Q: What surface does this nanobody cover on its target, a histidine kinase from Pseudomonas?

Target sequence: MSRNNIQQLQGTEAWYSLLQDRAALLANPGAHHSVLITEARKLYSGNTIDRDELSDMLEQADGALSYAVEALLDGHESD

Starting nanobody: EVQLVESGGGVVQPGGSLRLSCVASRITIEDNVMAWYRQTPGNQRDWLATIVTDTFKRYADSVKGRFTVSRDNAKNTVYLQMNSLRPEDTALYYCRDVVNGYWGQGTLVTVSS

Computed backbone of the complex, before any changes:
């Protein structure tokens, strides 16, 4: 068995943990989003997820980014 | 010491165009949430546009379709292309690092006939 298969199975659970990490997302939304995108694509290229699952995960990452950006702008707009 | 330096402001006639630049130092714009604001005397700064990636951009309704935010990561520079300018666009325009709360000094845009 390959180390990549074990990492990829754990990587799916780790990916959703990253998605749900609001503190990390709000601290650096662009960088956190980039990690989510990169890790989802690694799971796809390693055959842990299929194309439909990748599409869903990328959409969730974009939604998280939208949420974080709106939250940061709201918190900083009272001058 | 983060610095954001805006440039490209000036005097234009209504209907004209300007491109603003914001050069960043001591931060990397690619890893950041960058935004443009403007301010008139006696008023709060108004949010105009945000860029996080080359494909994640958001605009205030008042400028949607007329203004475009973009960036050049190699030059560590954010741009605001302003088209179809109106007298009410006259303001001091600021670049902002939204995550860390840094502001530039601003560049003045005057739209006057």
């Amino acid at each position: 068995m390959s180390r990549n298969n074990i990492q990829q199975l754990q990587g799916t659970e780790a990916w959703y943990s990253l998605l749900q990490d609001r503190a990390a997302l709000l601290a650096n939304p662009g960088a956190h989003h980039s990690v989510l995108i990169t890790e989802a694509r690694k799971l796809y290229s390693g055959n842990t997820i299929d194309r439909d699952e990748l599409s869903d995960m990328l959409e969730q990452a974009d939604g998280a980014l939208s949420y974080a950006v709106e939250a940061l702008l709201d918190g900083h707009e009272s001058d | 010491e983060v610095q954001l330096v805006e440039s490209g402001g000036g005097v234009v006639q209504p209907g004209g165009s300007l491109r603003l630049s914001c050069v960043a130092s001591r931060i990397t714009i690619e890893d950041n949430v960058m935004a443009w604001y403007r301010q008139t005397p006696g008023n709060q700064r108004d949010w105009l546009a945000t860029i996080v990636t080359d494909t994640f951009k958001r605009y205030a309704d008042s400028v949607k379709g007329r203004f475009t935010v973009s960036r050049d990561n190699a030059k560590n520079t954010v741009y605001l292309q302003m088209n179809s300018l109106r007298p009410e666009d006259t303001a001091l325009y600021y670049c902002r690092d939204v995550v860390n709360g840094y502001w530039g000094q601003g560049t003045l845009v005057t739209v006057s006939s």

A: A mostly helical patch, where target Leu65, Val69, Leu72 and Leu73 form a hydrophobic stripe, with Pro29, Ser66 and His76 nearby. All structures and binding effects here are computed, not measured. Numbering is sequential along each chain, with no antibody scheme. Mutations are always in the nanobody, and each mutant is built on and compared with the reference, the best design so far.

Q: Arg96 hydrogen-bonds to target His76, as does the backbone of Val98, which rests on target Leu72 and Leu73. Does the mutant with Arg96 to Phe and Val98 to Ile gain or lose affinity?

A: It loses much of its predicted affinity. No reliable binding arrangement emerges, and either CDR3 mutation could be responsible.

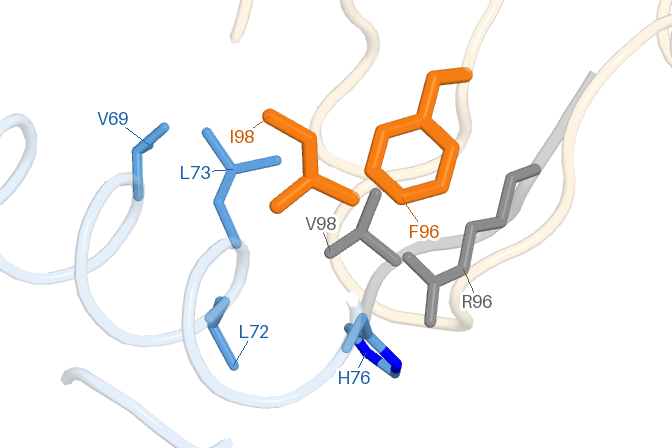
Arg96 to Phe and Val98 to Ile, old side chains gray and new ones orange, with target Val69, Leu72, Leu73 and His76 in blue. Dashes in these pictures mark polar contacts in a single prediction; the description keeps to bonds found in a majority of the models.

Q: Arg58 hydrogen-bonds to target Ser66, and Gly101 grazes target His76, the partner of Arg96 and Val98. What do Arg58 to Glu, Arg96 to Lys, Val98 to Asn and Gly101 to Asp do to affinity?

A: They reduce it sharply in the prediction, leaving the placement uncertain. Polar Asn facing the target's leucines is one possible cost.

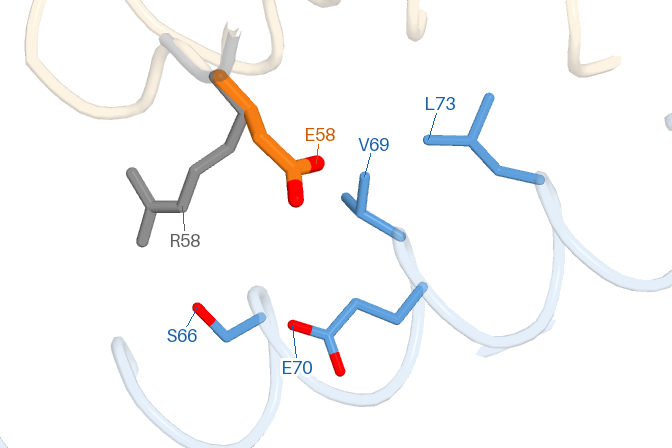
Arg58 to Glu, drawn on the reference pose with target Ser66, Val69, Glu70 and Leu73.

Q: Val99 brushes target Ala27, Pro29, Leu72 and His76. Would Val99 to Trp, with Arg58 to Pro beside target Ser66, tighten or loosen the grip?

A: Loosen it greatly, as modelled, with no dependable complex. Proline may distort the backbone, or tryptophan may not fit.

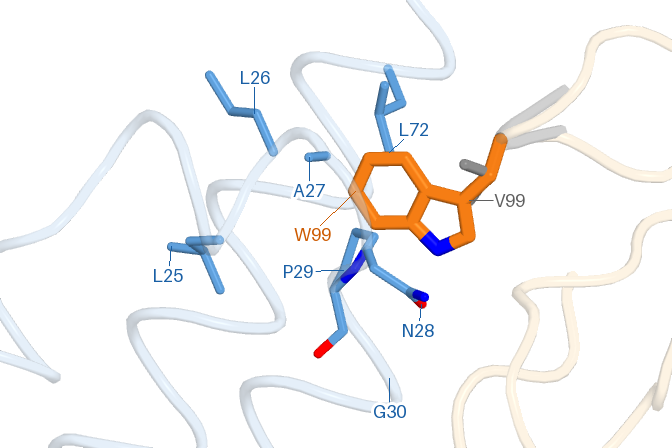
Val99 to Trp, drawn on the reference pose with target Ala27, Asn28, Pro29 and Leu72.

Q: Asp31 in CDR1 lightly touches target Asn28 and Ala31. Does Asp31 to Asn gain or lose affinity?

A: It gains predicted affinity and becomes the reference. Asn makes the same faint contacts, so they offer no explanation, though shedding the charge may help.

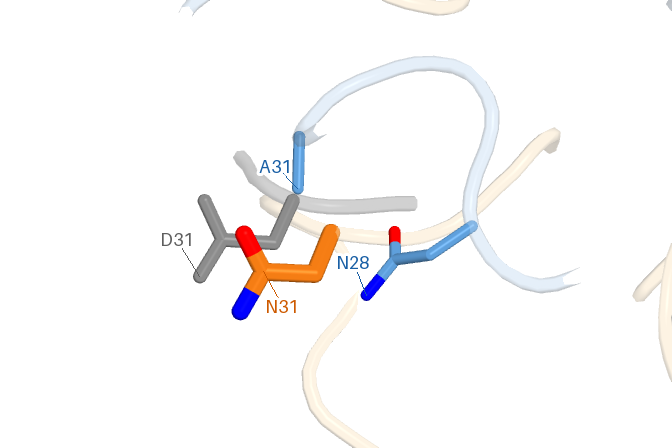
Asp31 to Asn beside target Asn28 and Ala31.

Q: Phe56 lies against target Leu65 and Ser66, while Arg96 holds target His76 and Val99 and Gly101 skim it. What do Phe56 to Val, Arg96 to Thr, Val99 to Ile and Gly101 to Ala do?

A: Predicted affinity drops steeply, and the nanobody finds no convincing position. Shortening two contacting side chains plausibly removes support.

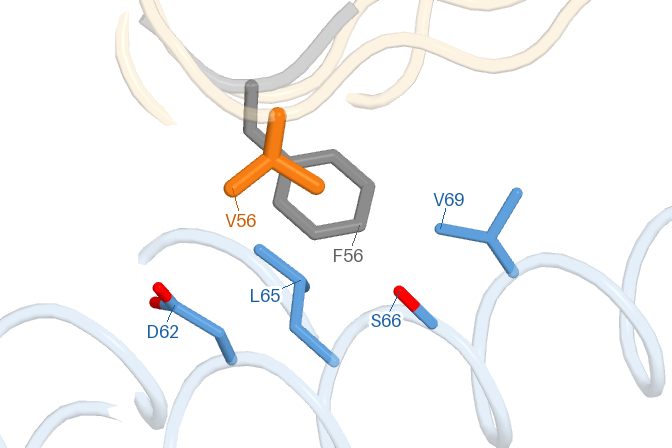
Phe56 to Val with target Asp62, Leu65, Ser66 and Val69.

Q: Val33 sits against target Pro29 and Val69, and Arg58 now only grazes target Ser66. Would Val33 to Leu with Arg58 to Phe tighten or loosen the grip?

A: Loosen it, by the prediction. Leu33 trades target Pro29 for Leu72, Phe58 covers target Ser66 and Val69, and Phe56 reaches target Asp62. These contacts don't explain the loss.

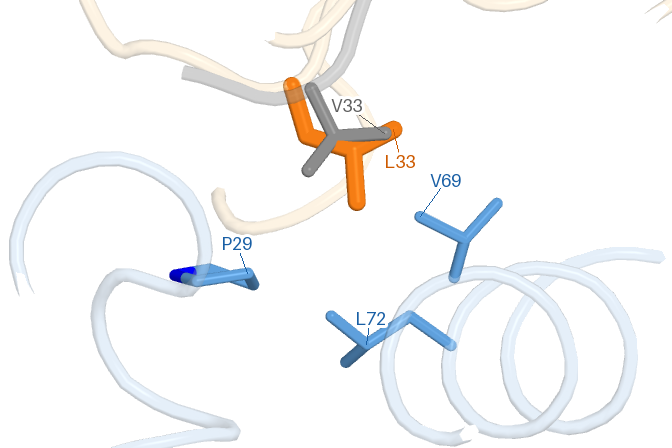
Val33 to Leu with target Pro29, Val69 and Leu72.

Q: Val98 rests on target Leu72 and Leu73, and Gly101 just reaches target His76. Does Val98 to Ile with Gly101 to Val gain or lose affinity?

A: It is predicted to lose heavily, with no trustworthy pose. Isoleucine may fit poorly, or CDR3 may not accept a branched residue at 101.

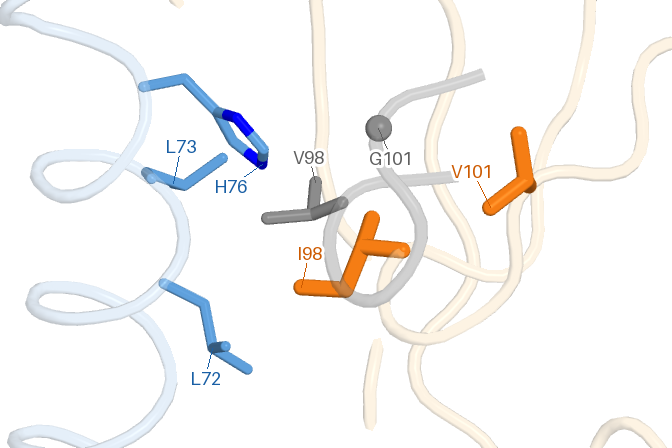
Val98 to Ile and Gly101 to Val with target Leu72, Leu73 and His76.

Q: Val33 contacts target Pro29 and shares target Val69 with Thr50. What do Val33 to Leu and Thr50 to Ala do to affinity?

A: They raise predicted affinity, and both carry forward. Leu33 meets target Val69 and Leu72, Ala50 meets target Leu73, and Phe56 adds target Val69, although Arg96 slips off target His76. Since Leu33 also appears in a weaker mutant, its neighbors probably matter, and alanine may make room for it.

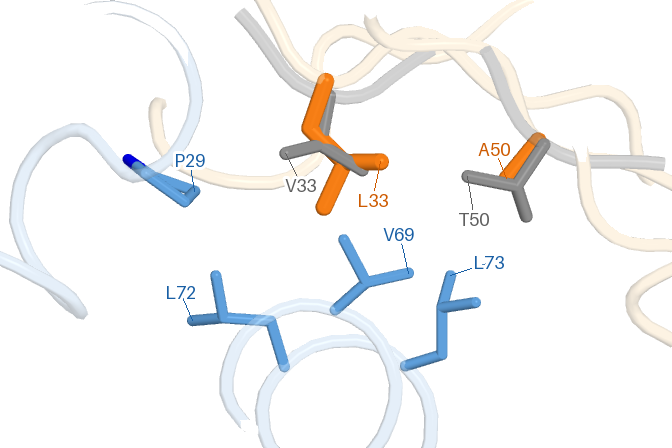
Val33 to Leu and Thr50 to Ala with target Pro29, Val69, Leu72 and Leu73.

Q: Asn31 rests on target Gly30, Asn32 brushes target Asn28, Val52 meets target Leu65, and Phe56 covers target Leu65, Ser66 and Val69. Would Asn31 to Phe, Asn32 to Lys, Val52 to Thr and Phe56 to Leu tighten or loosen the grip?

A: Loosen it, as computed. Phe31 gains packing and a backbone hydrogen bond to target Gly30, and Leu56 keeps the same partners. But Lys32 has no stable contact, Thr52 only skims the stripe, and Val98 leaves target Leu73. The hydrophobic losses may outweigh the gains.

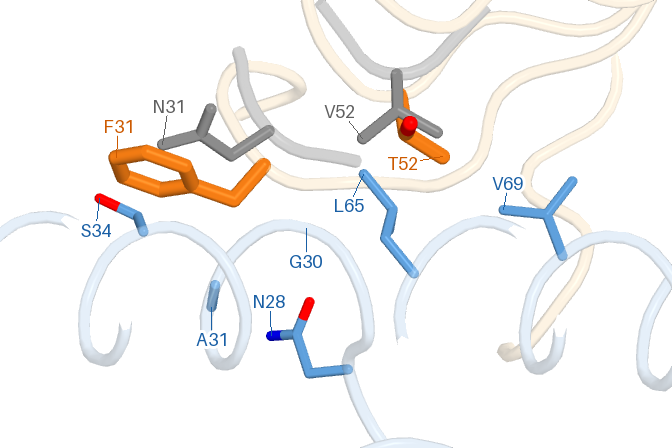
Asn31 to Phe and Val52 to Thr with target Gly30, Ala31, Ser34, Leu65 and Val69.

Q: Leu33 lies on target Val69 and Leu72, and Val99 on target Ala27 and Pro29. Does Leu33 to Ile with Val99 to Ser gain or lose affinity?

A: A large loss is predicted, without a settled complex. Isoleucine branches nearer the backbone and serine offers less nonpolar surface; either could spoil the fit.

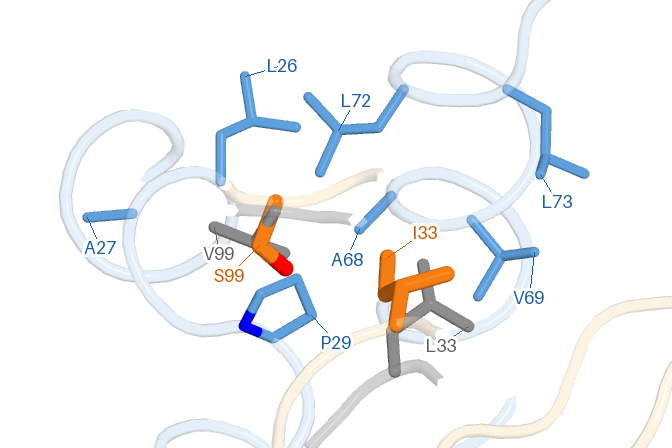
Leu33 to Ile and Val99 to Ser with target Ala27, Pro29, Val69 and Leu72.

Q: Val52, Phe56 and Val98 all press on the stripe, while Arg96 grazes target Asp79. What do Val52 to Gly, Phe56 to Leu, Arg96 to Ser and Val98 to Lys do?

A: They cut predicted affinity severely, and the pose is unresolved. Stripping side chains and putting a charge against leucines probably suit this surface poorly.

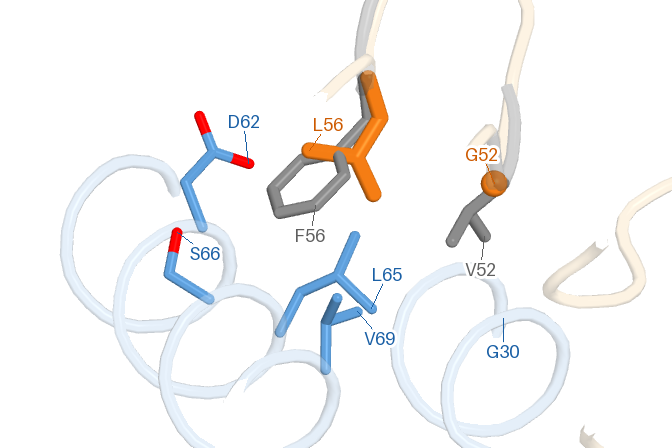
Val52 to Gly and Phe56 to Leu, drawn on the reference pose with target Asp62, Leu65, Ser66 and Val69.

Q: Ala50 touches target Leu73, and Phe56 spans target Leu65, Ser66 and Val69. Would Ala50 to Gly with Phe56 to Val tighten or loosen the grip?

A: Loosen it markedly, in the model. Gly50 and Val98 lose target Leu73, and Val56 keeps only target Leu65. Val52 picks up target Val69 and Arg58 target Leu73, apparently too little to compensate.

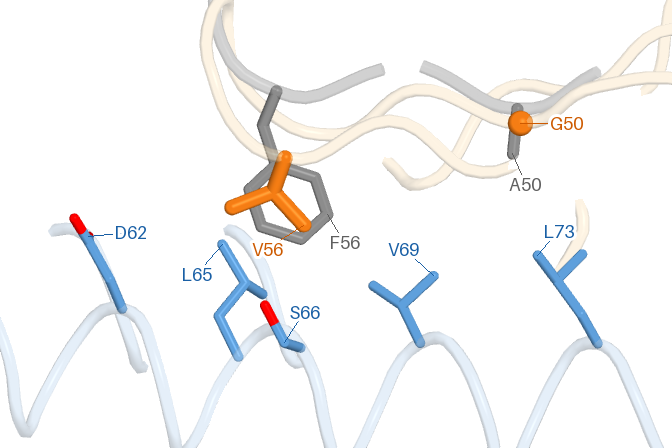
Ala50 to Gly and Phe56 to Val with target Leu65, Ser66, Val69 and Leu73.

Q: Thr53 and Gly101 have no lasting contact, Arg58 skims target Ser66 and Val69, and Val98 meets target Leu72 and Leu73. Does the mutant with Thr53 to Leu, Arg58 to Phe, Val98 to Leu and Gly101 to Glu gain or lose affinity?

A: It gains in the prediction and becomes the reference. Leu53 reaches target Gly30 and His33. Phe58 takes over target Ser66 and Val69 from Phe56, which gains target His33 and Asp62. Leu98 and Arg96 add target His76, while Glu101 stays free. Broader packing likely helps, but no single mutation can be credited.

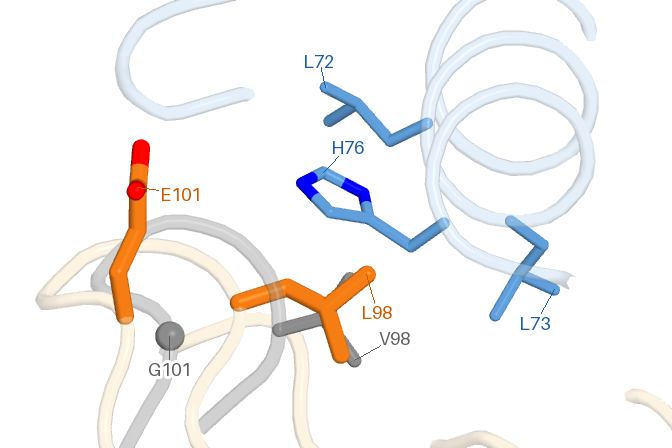
Val98 to Leu and Gly101 to Glu with target Leu72, Leu73 and His76.

Q: Asn32 brushes target Asn28, and Ala50 sits against target Leu73. What do Asn32 to Ser and Ala50 to Pro do to affinity?

A: They greatly reduce predicted affinity, leaving no credible arrangement. Proline lacks a backbone hydrogen-bond donor and may disrupt the strand beneath the interface.

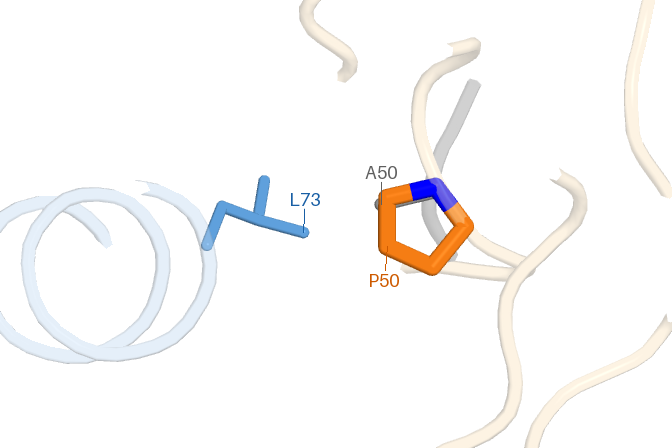
Ala50 to Pro, drawn on the reference pose with target Leu73.

Q: Arg96 now lies against target His76 and forms a salt bridge with target Asp79. Would Arg96 to Asn alone tighten or loosen the grip?

A: Loosen it a great deal, as modelled. Asn96 hardly reaches target His76, the salt bridge is gone, and Val99 loses target Asn28. Arginine's length and charge probably both count.

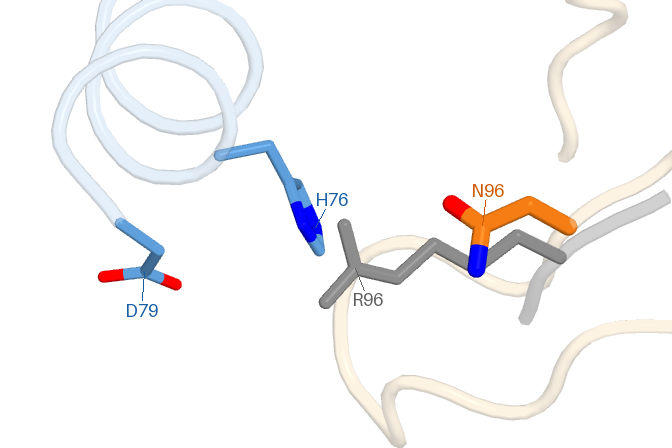
Arg96 to Asn with target His76 and Asp79.

Q: Leu53 covers target Gly30 and His33, Phe58 and Leu98 sit along the stripe, and Val99 meets target Asn28. Does the mutant with Leu53 to Thr, Phe58 to Arg, Leu98 to Val and Val99 to Thr gain or lose affinity?

A: It loses predicted affinity. Thr53 disengages, Arg58 and Thr99 make only glancing contacts, and Val98 keeps just target Leu72. Reduced nonpolar coverage is the likely cause.

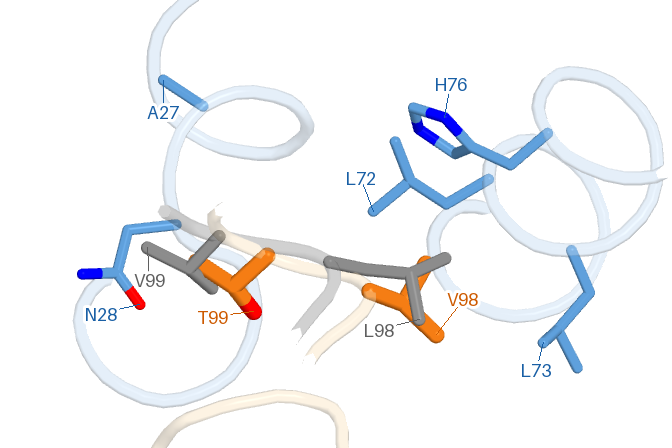
Leu98 to Val and Val99 to Thr with target Ala27, Asn28, Leu72, Leu73 and His76.

Q: With Leu33 on target Val69 and Leu72, and Leu53 on target Gly30 and His33, what do Leu33 to Val and Leu53 to Thr do?

A: Computed affinity falls sharply. The pose shifts, Val33 meets target Pro29 and Leu72, and Thr53 loses contact. Arg96 lets go of target His76 and Asp79, and Glu101 nears the like-charged target Glu77. The two leucines may together keep the nanobody aligned.

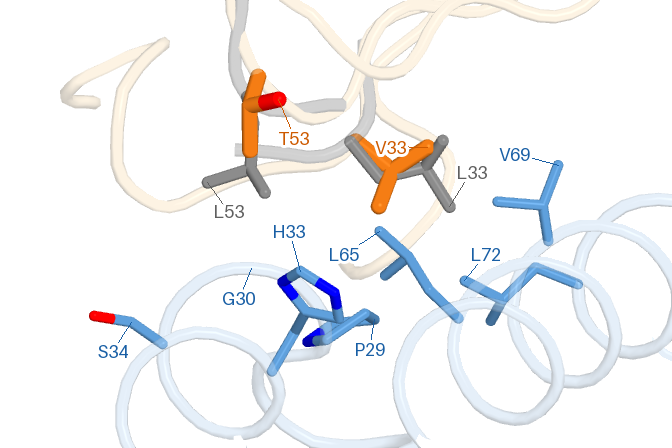
Leu33 to Val and Leu53 to Thr with target Pro29, Gly30, His33, Val69 and Leu72.

Q: Leu53 touches target Gly30 and His33, and Phe56 touches target His33, Asp62 and Leu65. Would Leu53 to Arg with Phe56 to Trp tighten or loosen the grip?

A: Loosen it, the prediction says. Both keep their partners, and Arg53 adds target Ser34 and a hydrogen bond to target His33, so the contacts don't account for the decline.

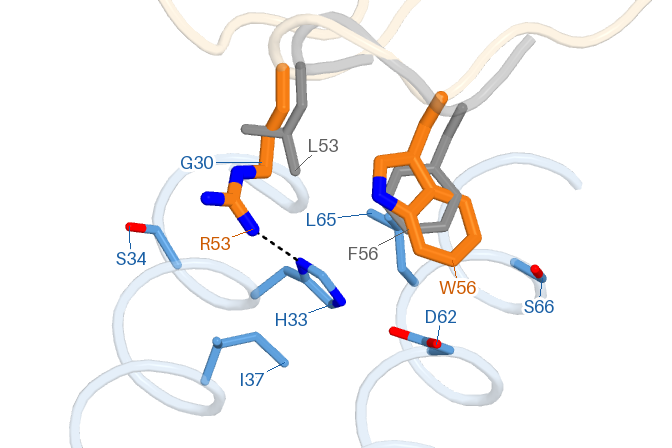
Leu53 to Arg and Phe56 to Trp with target Gly30, His33, Ser34, Asp62 and Leu65.

Q: Neither Glu30 nor Asp54 has a consistent target contact. Does Glu30 to Lys with Asp54 to Glu gain or lose affinity?

A: It gains predicted affinity, and both mutations stay. Neither new residue engages the target, and Leu98 loses target His76, so contacts give no reason. Less negative charge may suit this acidic target.

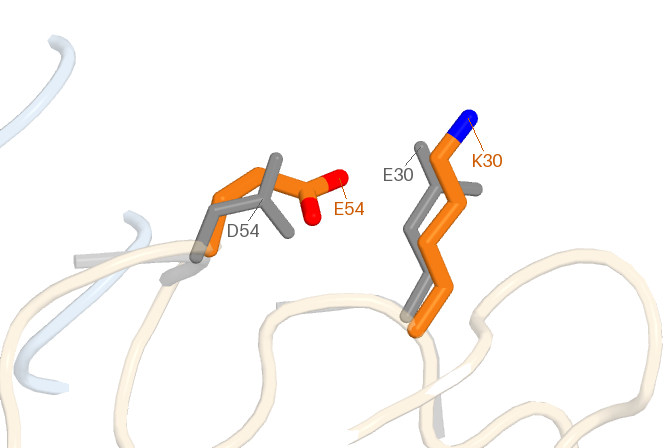
Glu30 to Lys and Asp54 to Glu, with no target residue close enough to draw.

Q: Which design is best overall?

A: That last mutant, which has a confidently modelled interface and is predicted to bind far better than the start. It carries Glu30 to Lys, Asp31 to Asn, Val33 to Leu, Thr50 to Ala, Thr53 to Leu, Asp54 to Glu, Arg58 to Phe, Val98 to Leu and Gly101 to Glu.

Its sequence: EVQLVESGGGVVQPGGSLRLSCVASRITIKNNLMAWYRQTPGNQRDWLAAIVLETFKFYADSVKGRFTVSRDNAKNTVYLQMNSLRPEDTALYYCRDLVNEYWGQGTLVTVSS

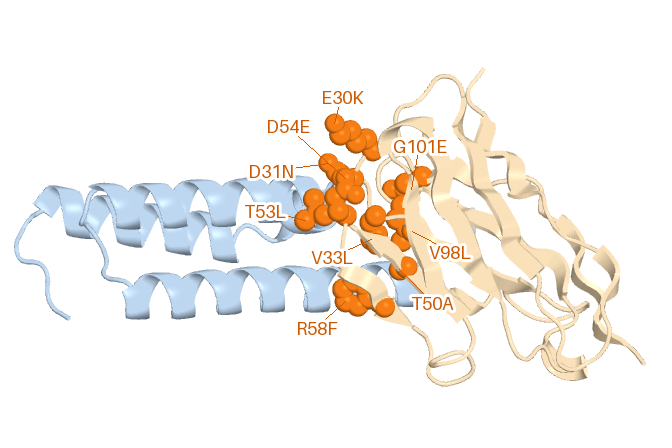
The whole final complex, target pale blue and nanobody pale orange, with side chains that differ from the start as orange spheres.

Q: What does this target want from a binder?

A: The predictions favor broad hydrophobic coverage of the stripe: Leu33 on target Val69 and Leu72, Trp47 and a small Ala50 on target Leu73, Val52 and an aromatic Phe56 on target Leu65, Phe58 on target Ser66 and Val69, and Leu98 on target Leu72. At the edges they favor Leu53 against target Gly30 and His33, Val99 by target Asn28, and a long, positive Arg96 near target His76 and Asp79.

They disfavor replacing Arg96, which is costly even alone. Mutants that put polar residues at 52, 98 or 99, shrink Phe56, or bring glycine or proline onto the stripe also fare worse, though those lessons come from combined mutations. Extra contacts or bulk do not ensure better predicted binding, so neighboring side chains are best chosen together.